# Side-chain choices in a nanobody against a Ramlibacter DUF3077 protein

The target was a DUF3077 domain-containing protein from Ramlibacter, possibly just one domain of it. Its site combined helical surfaces, bearing both polar and hydrophobic side chains, with an acidic C-terminal loop.

Target sequence: MTQPSEGTPVTFGMLQQALDECGQATGFALAGALNTAGTDRSRLLAIAESLQTLTMEGRFPGASGHCMGGIVHGMQSFLMAGEKEEGAPLL

Starting nanobody: EVQLVESGGGVVQPGGSLRLSCVASRIEVRYGRMAWYRQTPGNQRDWLATIASDGSTAYADSVKGRFTVSRDNAKNTVYLQMNSLRPEDTALYYCRDQLYKYWGQGTLVTVSS

Co-folded model of the target and the binder:
Amino acid sequence: MTQPSEGTPVTFGMLQQALDECGQATGFALAGALNTAGTDRSRLLAIAESLQTLTMEGRFPGASGHCMGGIVHGMQSFLMAGEKEEGAPLL
Amino acid sequence: EVQLVESGGGVVQPGGSLRLSCVASRIEVRYGRMAWYRQTPGNQRDWLATIASDGSTAYADSVKGRFTVSRDNAKNTVYLQMNSLRPEDTALYYCRDQLYKYWGQGTLVTVSS
């Protein structure tokens, strides 16, 4: 996300992107902390899947929905790190 | 529960084109790592293409240059554009969520004259 210049109004799109980016960092860090604390991978996957479903069902209205979408994405990024699939390259 | 529903399969002549669709529910394709596989009778499913959350793509050598994976995040849909189809492309085509490990039901593509 590019920073707006001084005096430039913040659009709703810029706010949504900032919430998503902040959420992604938070979700990645949360998954990492839970992993270090001993939460196994299957539990982390279940949490991320449940949060994604709740977010898509609209359980987090307005700005909180954008933030939670980012958090889910960040958790999934953590969980995808080093993930391998038979026949497919790492991306 | 997550569902992946493929469509767009059918019968086409060699050299023809088809576009397959995979509509996802209860996961967002924009955050996922989504893939296409295909299977012929008596064989394992073969990986064809992947699209990652950042939009980067990868292809198996057998389809590179002929197949294109893409997505429409607003429709929560992943596509496989298949061009220059050959009889050996005849198979059941599957959509795959590579993180949560869900499969779709498959859509049949038959390439014959």
């Amino acid at each position: 996300m590019t920073q707006p210049s001084e005096g430039t109004p913040v659009t709703f799109g810029m706010l949504q992107q900032a919430l998503d980016e902040c959420g992604q960092a938070t979700g990645f860090a949360l998954a990492g902390a839970l992993n270090t604390a001993g939460t196994d991978r299957s539990r982390l996957l279940a949490i991320a899947e449940s949060l994604q479903t709740l977010t898509m069902e609209g359980r987090f209205p307005g700005a909180s929905g954008h933030c939670m979408g980012g958090i889910v994405h960040g958790m999934q990024s953590f969980l995808m790190a080093g993930e391998k699939e038979e026949g497919a390259p790492l991306l | 529960e997550v569902q992946l529903v493929e469509s767009g399969g059918g019968v086409v002549q060699p050299g023809g084109s088809l576009r397959l669709s995979c509509v996802a529910s209860r996961i967002e394709v924009r955050y996922g790592r989504m893939a296409w596989y295909r299977q012929t009778p008596g064989n394992q499913r073969d990986w064809l293409a992947t699209i990652a959350s950042d939009g980067s793509t990868a292809y198996a050598d057998s389809v590179k240059g002929r197949f294109t994976v893409s997505r429409d995040n607003a429709k929560n849909t992943v596509y496989l554009q298949m061009n220059s189809l050959r009889p050996e492309d005849t198979a059941l085509y599957y959509c795959r969520d590579q993180l949560y490990k869900y499969w779709g039901q498959g859509t049949l593509v038959t390439v014959s004259s």

Every structure and outcome here was computed, and nothing was measured. Numbering is sequential along each chain, not by an antibody scheme. All mutations were in the nanobody, and each variant was built on and compared with the running best, initially the starting design.

## CDR3 and the surrounding loops

Gln98Asn/Tyr102Asn ranked far worse. In CDR3, Gln98 had rested against target Glu85, while Tyr102 had packed against target Glu49 and hydrogen-bonded to it. The variant could not be placed reliably. Shorter side chains may have fallen short of these partners, but the two effects could not be separated.

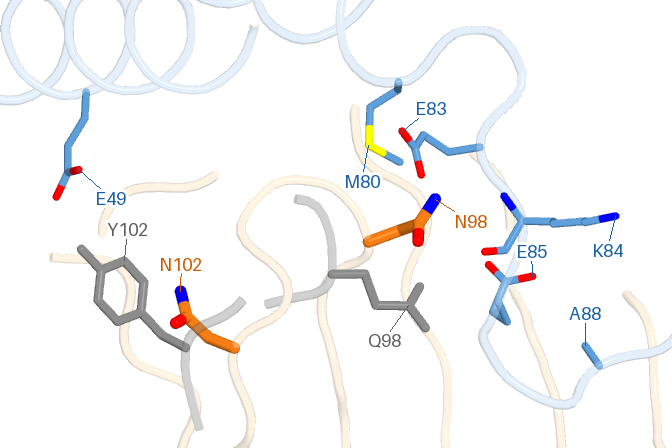
Gln98Asn/Tyr102Asn near target Glu49 and Glu85, with old side chains gray, new ones orange and target residues blue. Dashes in these pictures mark polar contacts in a single prediction; the description keeps to bonds found in a majority of the models.

With Tyr31Met/Tyr102Trp, the modelled interface deteriorated sharply. Tyr31 in CDR1 had hydrogen-bonded to target Asp20, lain against Gly69 and His73, and made a backbone hydrogen bond to Gln76. Both mutations removed a hydroxyl, and tryptophan added bulk near target Glu49. No trustworthy complex emerged to show which mattered.

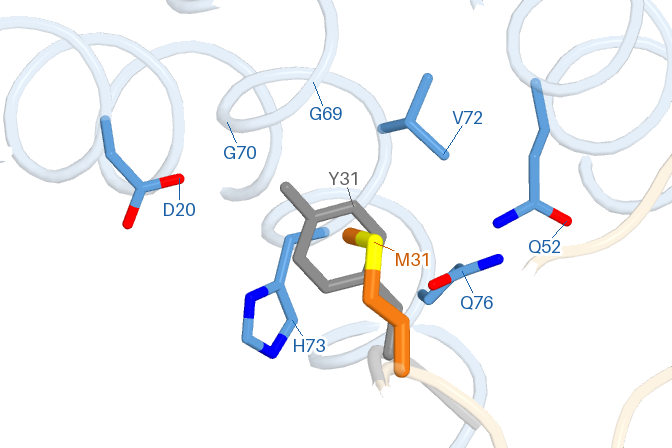
Tyr31Met beside target Asp20, Gly69, His73 and Gln76.

Ser56Leu/Tyr102Asn also ranked much worse, leaving the binding mode uncertain. Ser56 in CDR2 had only grazed target Leu91. The recurrence of Tyr102Asn cast suspicion on the lost tyrosine, although that mutation was never tested alone.

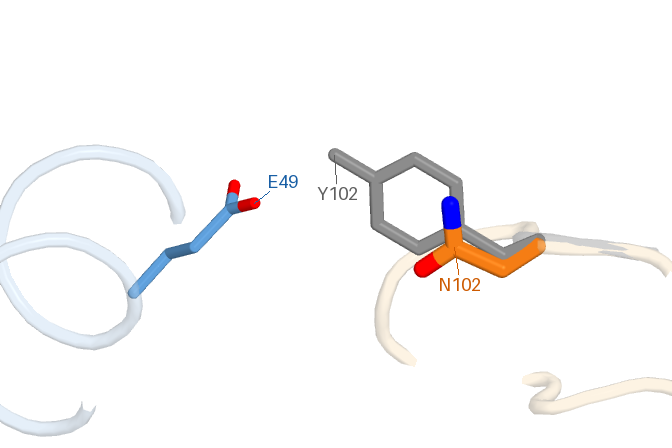
Tyr102Asn next to target Glu49.

Leu99Asn made the modelled interface far worse. This CDR3 leucine had nestled among target Leu45, Gln76, Leu79 and Met80, and without it no dependable pose was found. Asparagine is similar in size but polar, so it probably suited this largely greasy patch poorly.

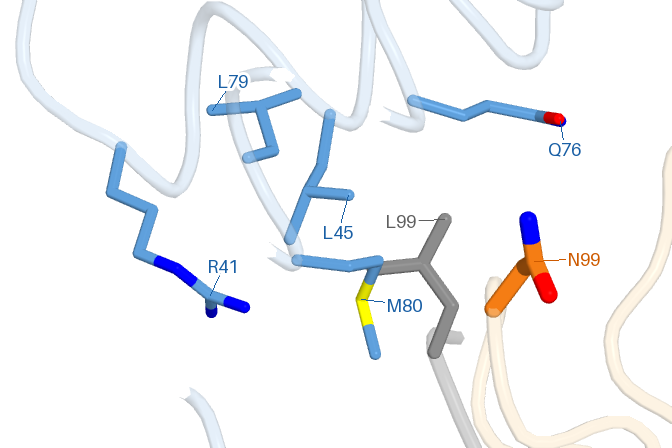
Leu99Asn among target Leu45, Gln76, Leu79 and Met80.

## Around target Gln52, Glu49 and Leu45

Ile27Val left the ranking essentially unchanged and was not kept. Either side chain at this CDR1 position packed against target Gln52, suggesting that isoleucine's extra carbon added little. Elsewhere, framework Tyr37 lost its hydrogen bond to the backbone of target Glu86.

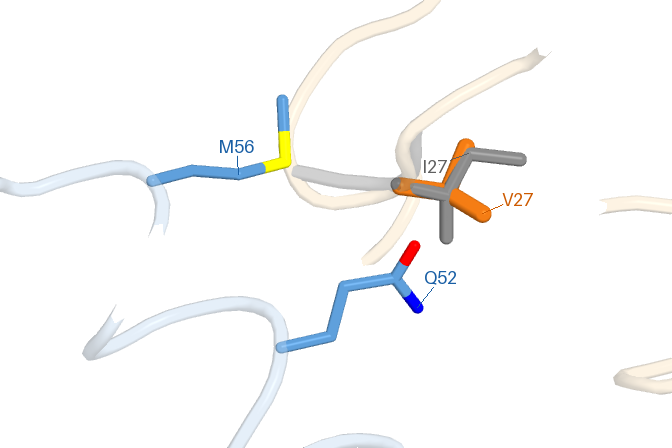
Ile27Val beside target Gln52 and Met56.

Tyr102Arg ranked worse. Arginine formed a salt bridge with target Glu49, replacing the tyrosine's hydrogen bond and packing. Opposite charges look attractive, but a flexible, exposed ion pair may be worth less than a ring that both covers the glutamate and bonds to it.

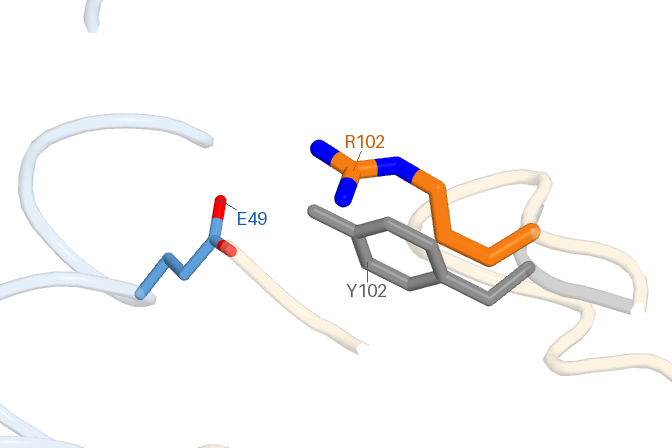
Tyr102Arg facing target Glu49.

The modelled interface deteriorated severely with Leu99Pro, and the nanobody had no convincing placement. Although nonpolar, proline likely could not match leucine's reach toward target Leu45, Leu79 and Met80. It also constrains the backbone, which may have distorted CDR3.

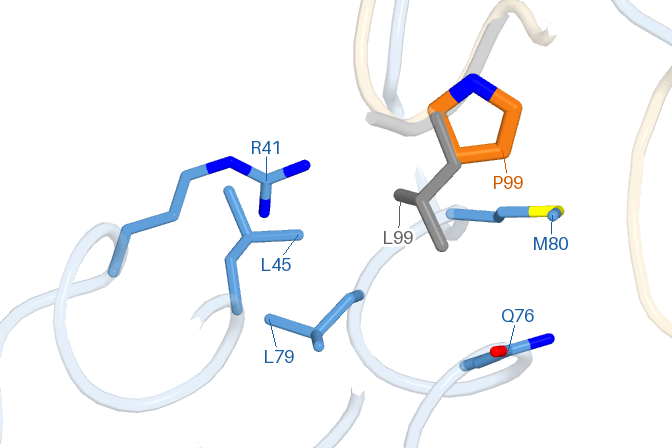
Leu99Pro, laid onto the earlier design's pose, near target Leu45, Leu79 and Met80.

Arg26Ile/Leu99Phe ranked far below the running best. It removed the CDR1 arginine that had formed a salt bridge with target Glu57, and put a rigid ring where leucine had fitted. Crowding at position 99 was plausible, but neither the unreliable model nor the paired mutations could establish it.

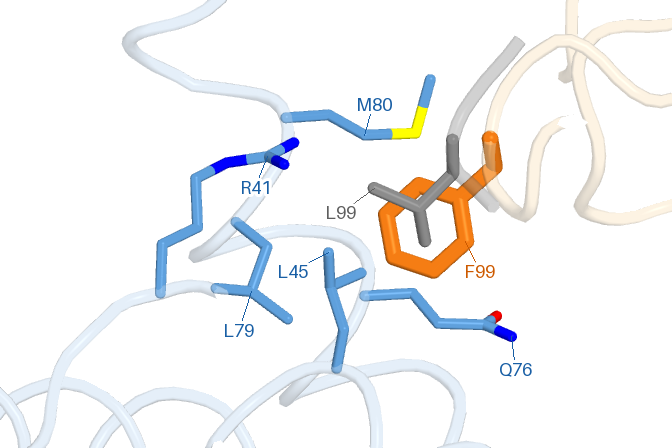
Leu99Phe near target Leu45, Gln76, Leu79 and Met80.

Tyr100Val brought a steep deterioration in the modelled interface. The CDR3 tyrosine had packed against target Leu45, Glu49 and Gln76, also hydrogen-bonding to Gln76. Valine, short and without a polar tip, presumably could not span that surface, and no credible pose remained.

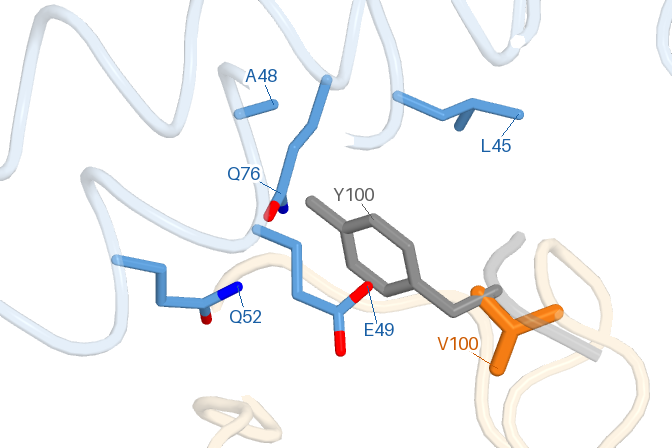
Tyr100Val, laid onto the earlier design's pose, near target Leu45, Glu49 and Gln76.

## CDR1 along the target helices

Glu28Met improved the modelled interface and became the running best. The CDR1 glutamate had packed against target Met56 and made a backbone hydrogen bond to Gln52. Methionine kept both and added packing against target Gln52 and Val72. A long, uncharged side chain apparently suited this partly hydrophobic spot better than a carboxylate.

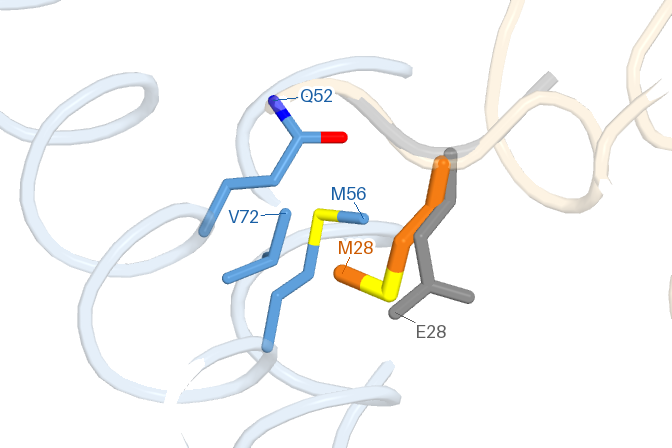
Glu28Met among target Gln52, Met56 and Val72.

Gly32Asp/Lys101His ranked far worse, with no reliable pose. Gly32 in CDR1 had just brushed target Gln76, and Lys101 in CDR3 had formed a salt bridge with target Glu83. Histidine is shorter than lysine and mostly neutral, while aspartate added bulk and negative charge near an acidic target. Either could have been responsible.

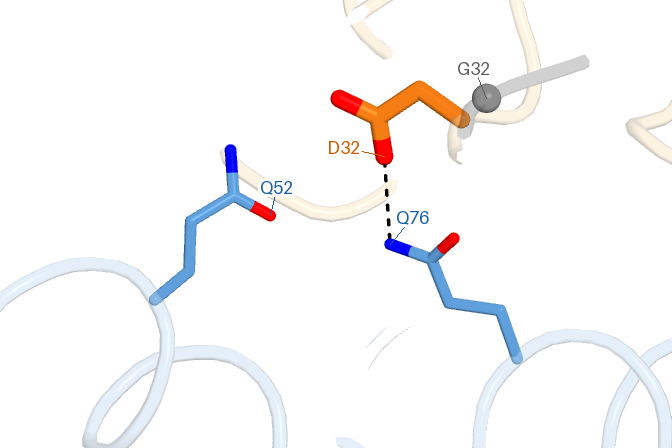
Gly32Asp near target Gln52 and Gln76.

Tyr31Ser ranked better and was carried forward with Met28. Serine gave up the contacts with target Asp20 and Gly69 but stayed against His73, and a side-chain hydrogen bond to Gln76 replaced the backbone one. Nanobody Arg26 gained a backbone hydrogen bond to target Gln52, while Ile27 lost its packing there. The small hydroxyl-bearing residue may have let CDR1 settle more favorably.

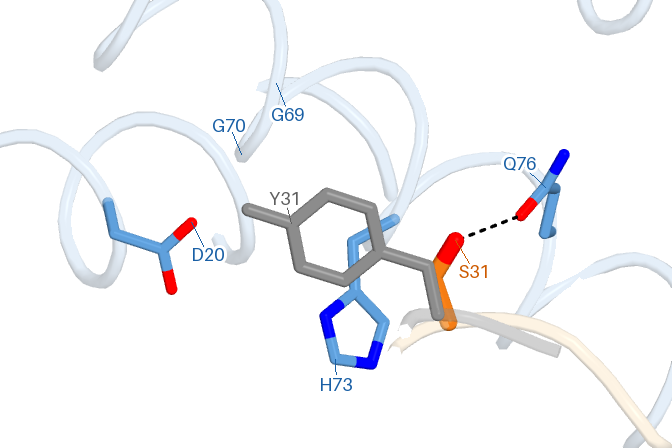
Tyr31Ser near target Asp20, Gly69, His73 and Gln76.

With Met28Leu, the modelled interface deteriorated. Leucine retained the contacts with target Gln52 and Met56 but missed Val72, suggesting that reach mattered as well as hydrophobicity. Nanobody Arg26 also lost its backbone bond to target Gln52. Gains elsewhere, including a hydrogen bond from nanobody Ser53 to target His73, did not compensate.

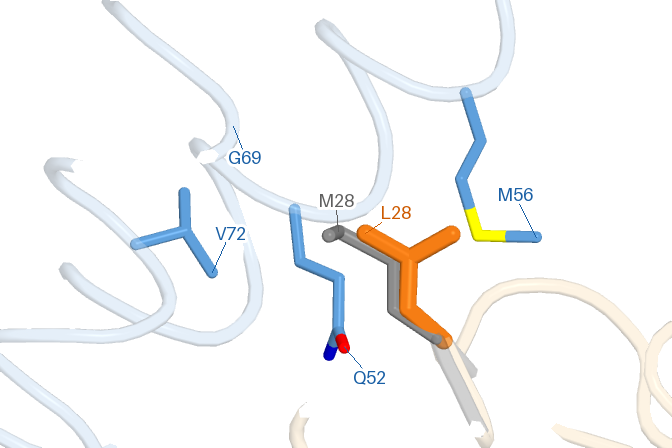
Met28Leu near target Gln52, Met56 and Val72.

Arg26Asn/Ile27His ranked much worse and could not be positioned with confidence. Arg26 had supplied packing and a salt bridge at target Glu57, plus the backbone bond to Gln52, whereas Ile27 by now only skimmed target Gln52 and Met56. The lost charge or the new polar ring could have unsettled the loop.

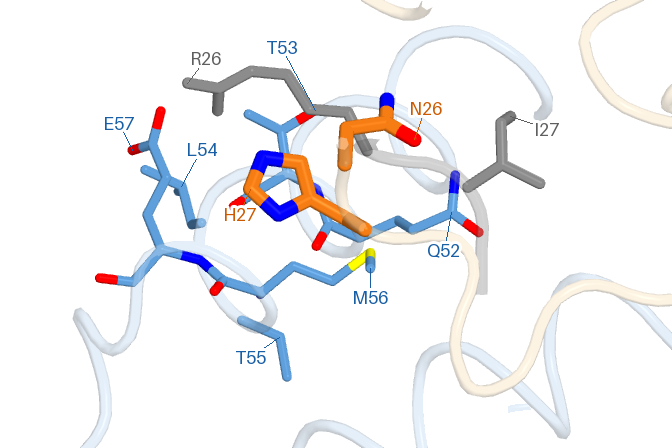
Arg26Asn/Ile27His, laid onto the earlier design's pose, near target Gln52, Met56 and Glu57.

Ser31His caused a large deterioration in the modelled interface. Histidine still packed against target His73, but bonded to Gln76 through the backbone instead of the side chain. Nanobody Met28 lost target Val72 and picked up Thr55, and Arg26 lost its backbone bond to target Gln52. This suggested a shifted loop, though bulk alone was an incomplete explanation, since the larger tyrosine had been accommodated.

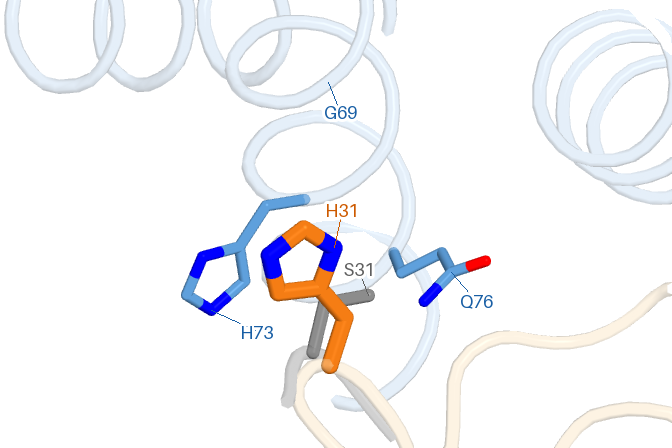
Ser31His beside target Gly69, His73 and Gln76.

Met28Leu/Gly32Ile ranked far worse. Leu28 again missed target Val72, while Ile32 packed against target Gln76, which glycine had hardly touched. Nanobody Ile27 regained target Gln52, and Arg33 bonded to the backbone of target Glu83. Since Met28Leu alone had cost less, Gly32Ile appeared to add harm despite the new contacts, perhaps by straining the loop.

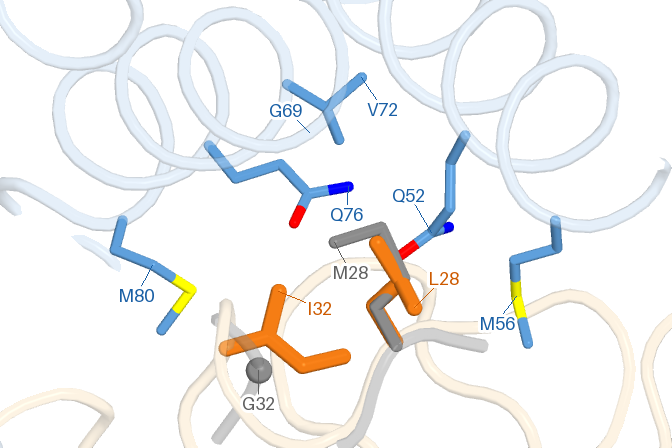
Met28Leu/Gly32Ile near target Met56, Val72, Gln76 and Met80.

## The flanks of the interface

Arg26Thr sent the design far down the ranking, with no dependable complex. Threonine could not reproduce arginine's salt bridge to target Glu57, and its branching next to the backbone may have disturbed the geometry behind the bond to target Gln52.

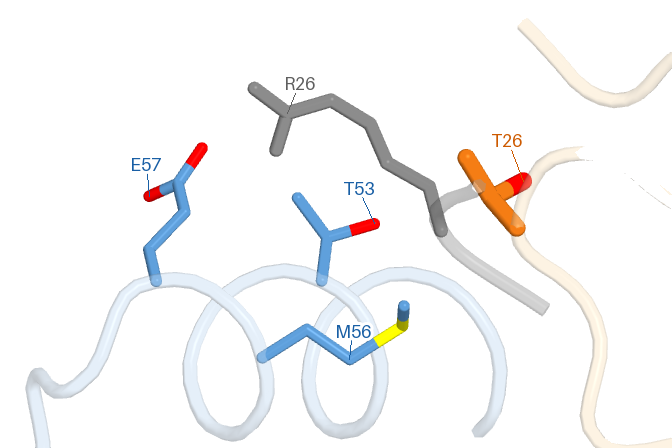
Arg26Thr near target Thr53, Met56 and Glu57.

The modelled interface deteriorated with Tyr102Phe. Without the hydroxyl, the ring lost its hydrogen bond to target Glu49 and scarcely contacted it. Nanobody Ile27, Ser31 and Ser53 gained contacts, while Arg26 lost its backbone bond to target Gln52. Together with Tyr102Arg, this suggested that the position needed both the ring and its hydroxyl.

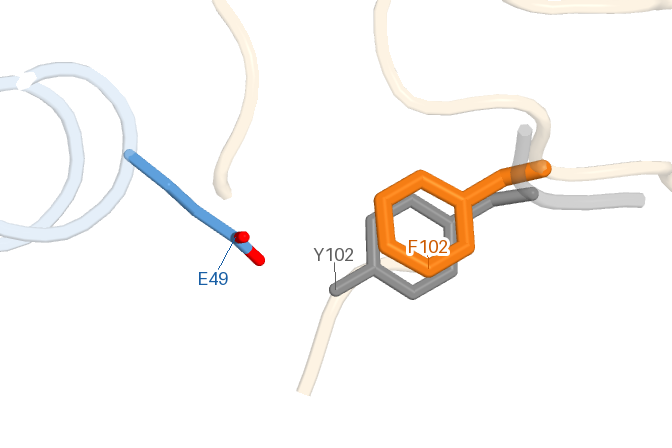
Tyr102Phe next to target Glu49.

Arg26Asn/Arg33Thr ranked better and became the running best. Asn26 kept the backbone hydrogen bond to target Gln52 but lost the contacts with Glu57, so that salt bridge was dispensable in this setting. Thr33 in CDR1 packed against target Met80 as arginine had, and a small neutral residue may have suited that neighbor better. The contacts did not explain the gain, and neither mutation could be credited alone, particularly as Arg26Asn had fared badly alongside Ile27His.

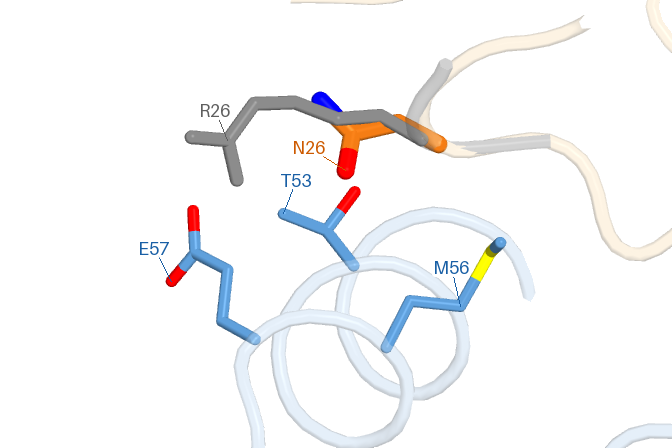
Arg26Asn near target Thr53, Met56 and Glu57.

## The whole interface

The best design overall carried Arg26Asn/Glu28Met/Tyr31Ser/Arg33Thr, all in CDR1. It ranked far better than the start, and its interface was predicted with confidence.

Final nanobody: EVQLVESGGGVVQPGGSLRLSCVASNIMVRSGTMAWYRQTPGNQRDWLATIASDGSTAYADSVKGRFTVSRDNAKNTVYLQMNSLRPEDTALYYCRDQLYKYWGQGTLVTVSS

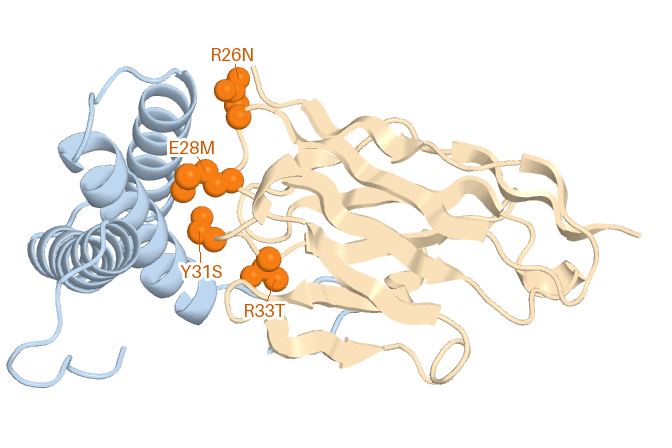
The final complex, with the target pale blue, the nanobody pale orange and side chains that differ from the start as orange spheres.

The predictions favored keeping CDR3 intact: Leu99 in the patch formed by target Leu45, Leu79 and Met80, Tyr100 across target Leu45, Ala48, Glu49 and Gln76, and Tyr102 bonded to target Glu49. Lys101 paired with target Glu83, though it was never changed alone.

In CDR1, they favored a long, flexible hydrophobic residue at 28 reaching target Met56 and Val72, and a small hydrogen-bonding residue at 31 facing target Gln76. Asn26 and Thr33 were favored as a pair. Nanobody Arg30, paired with target Asp20, and the Trp47 and CDR2 contacts along the target's C-terminal loop completed the interface, though their individual worth was untested.

The predictions argued against asparagine or proline at 99, a short side chain at 100, losing the ring or hydroxyl at 102, threonine at 26, leucine at 28, histidine at 31 and probably any bulk at 32. An added salt bridge or extra contact did not by itself make a design rank better.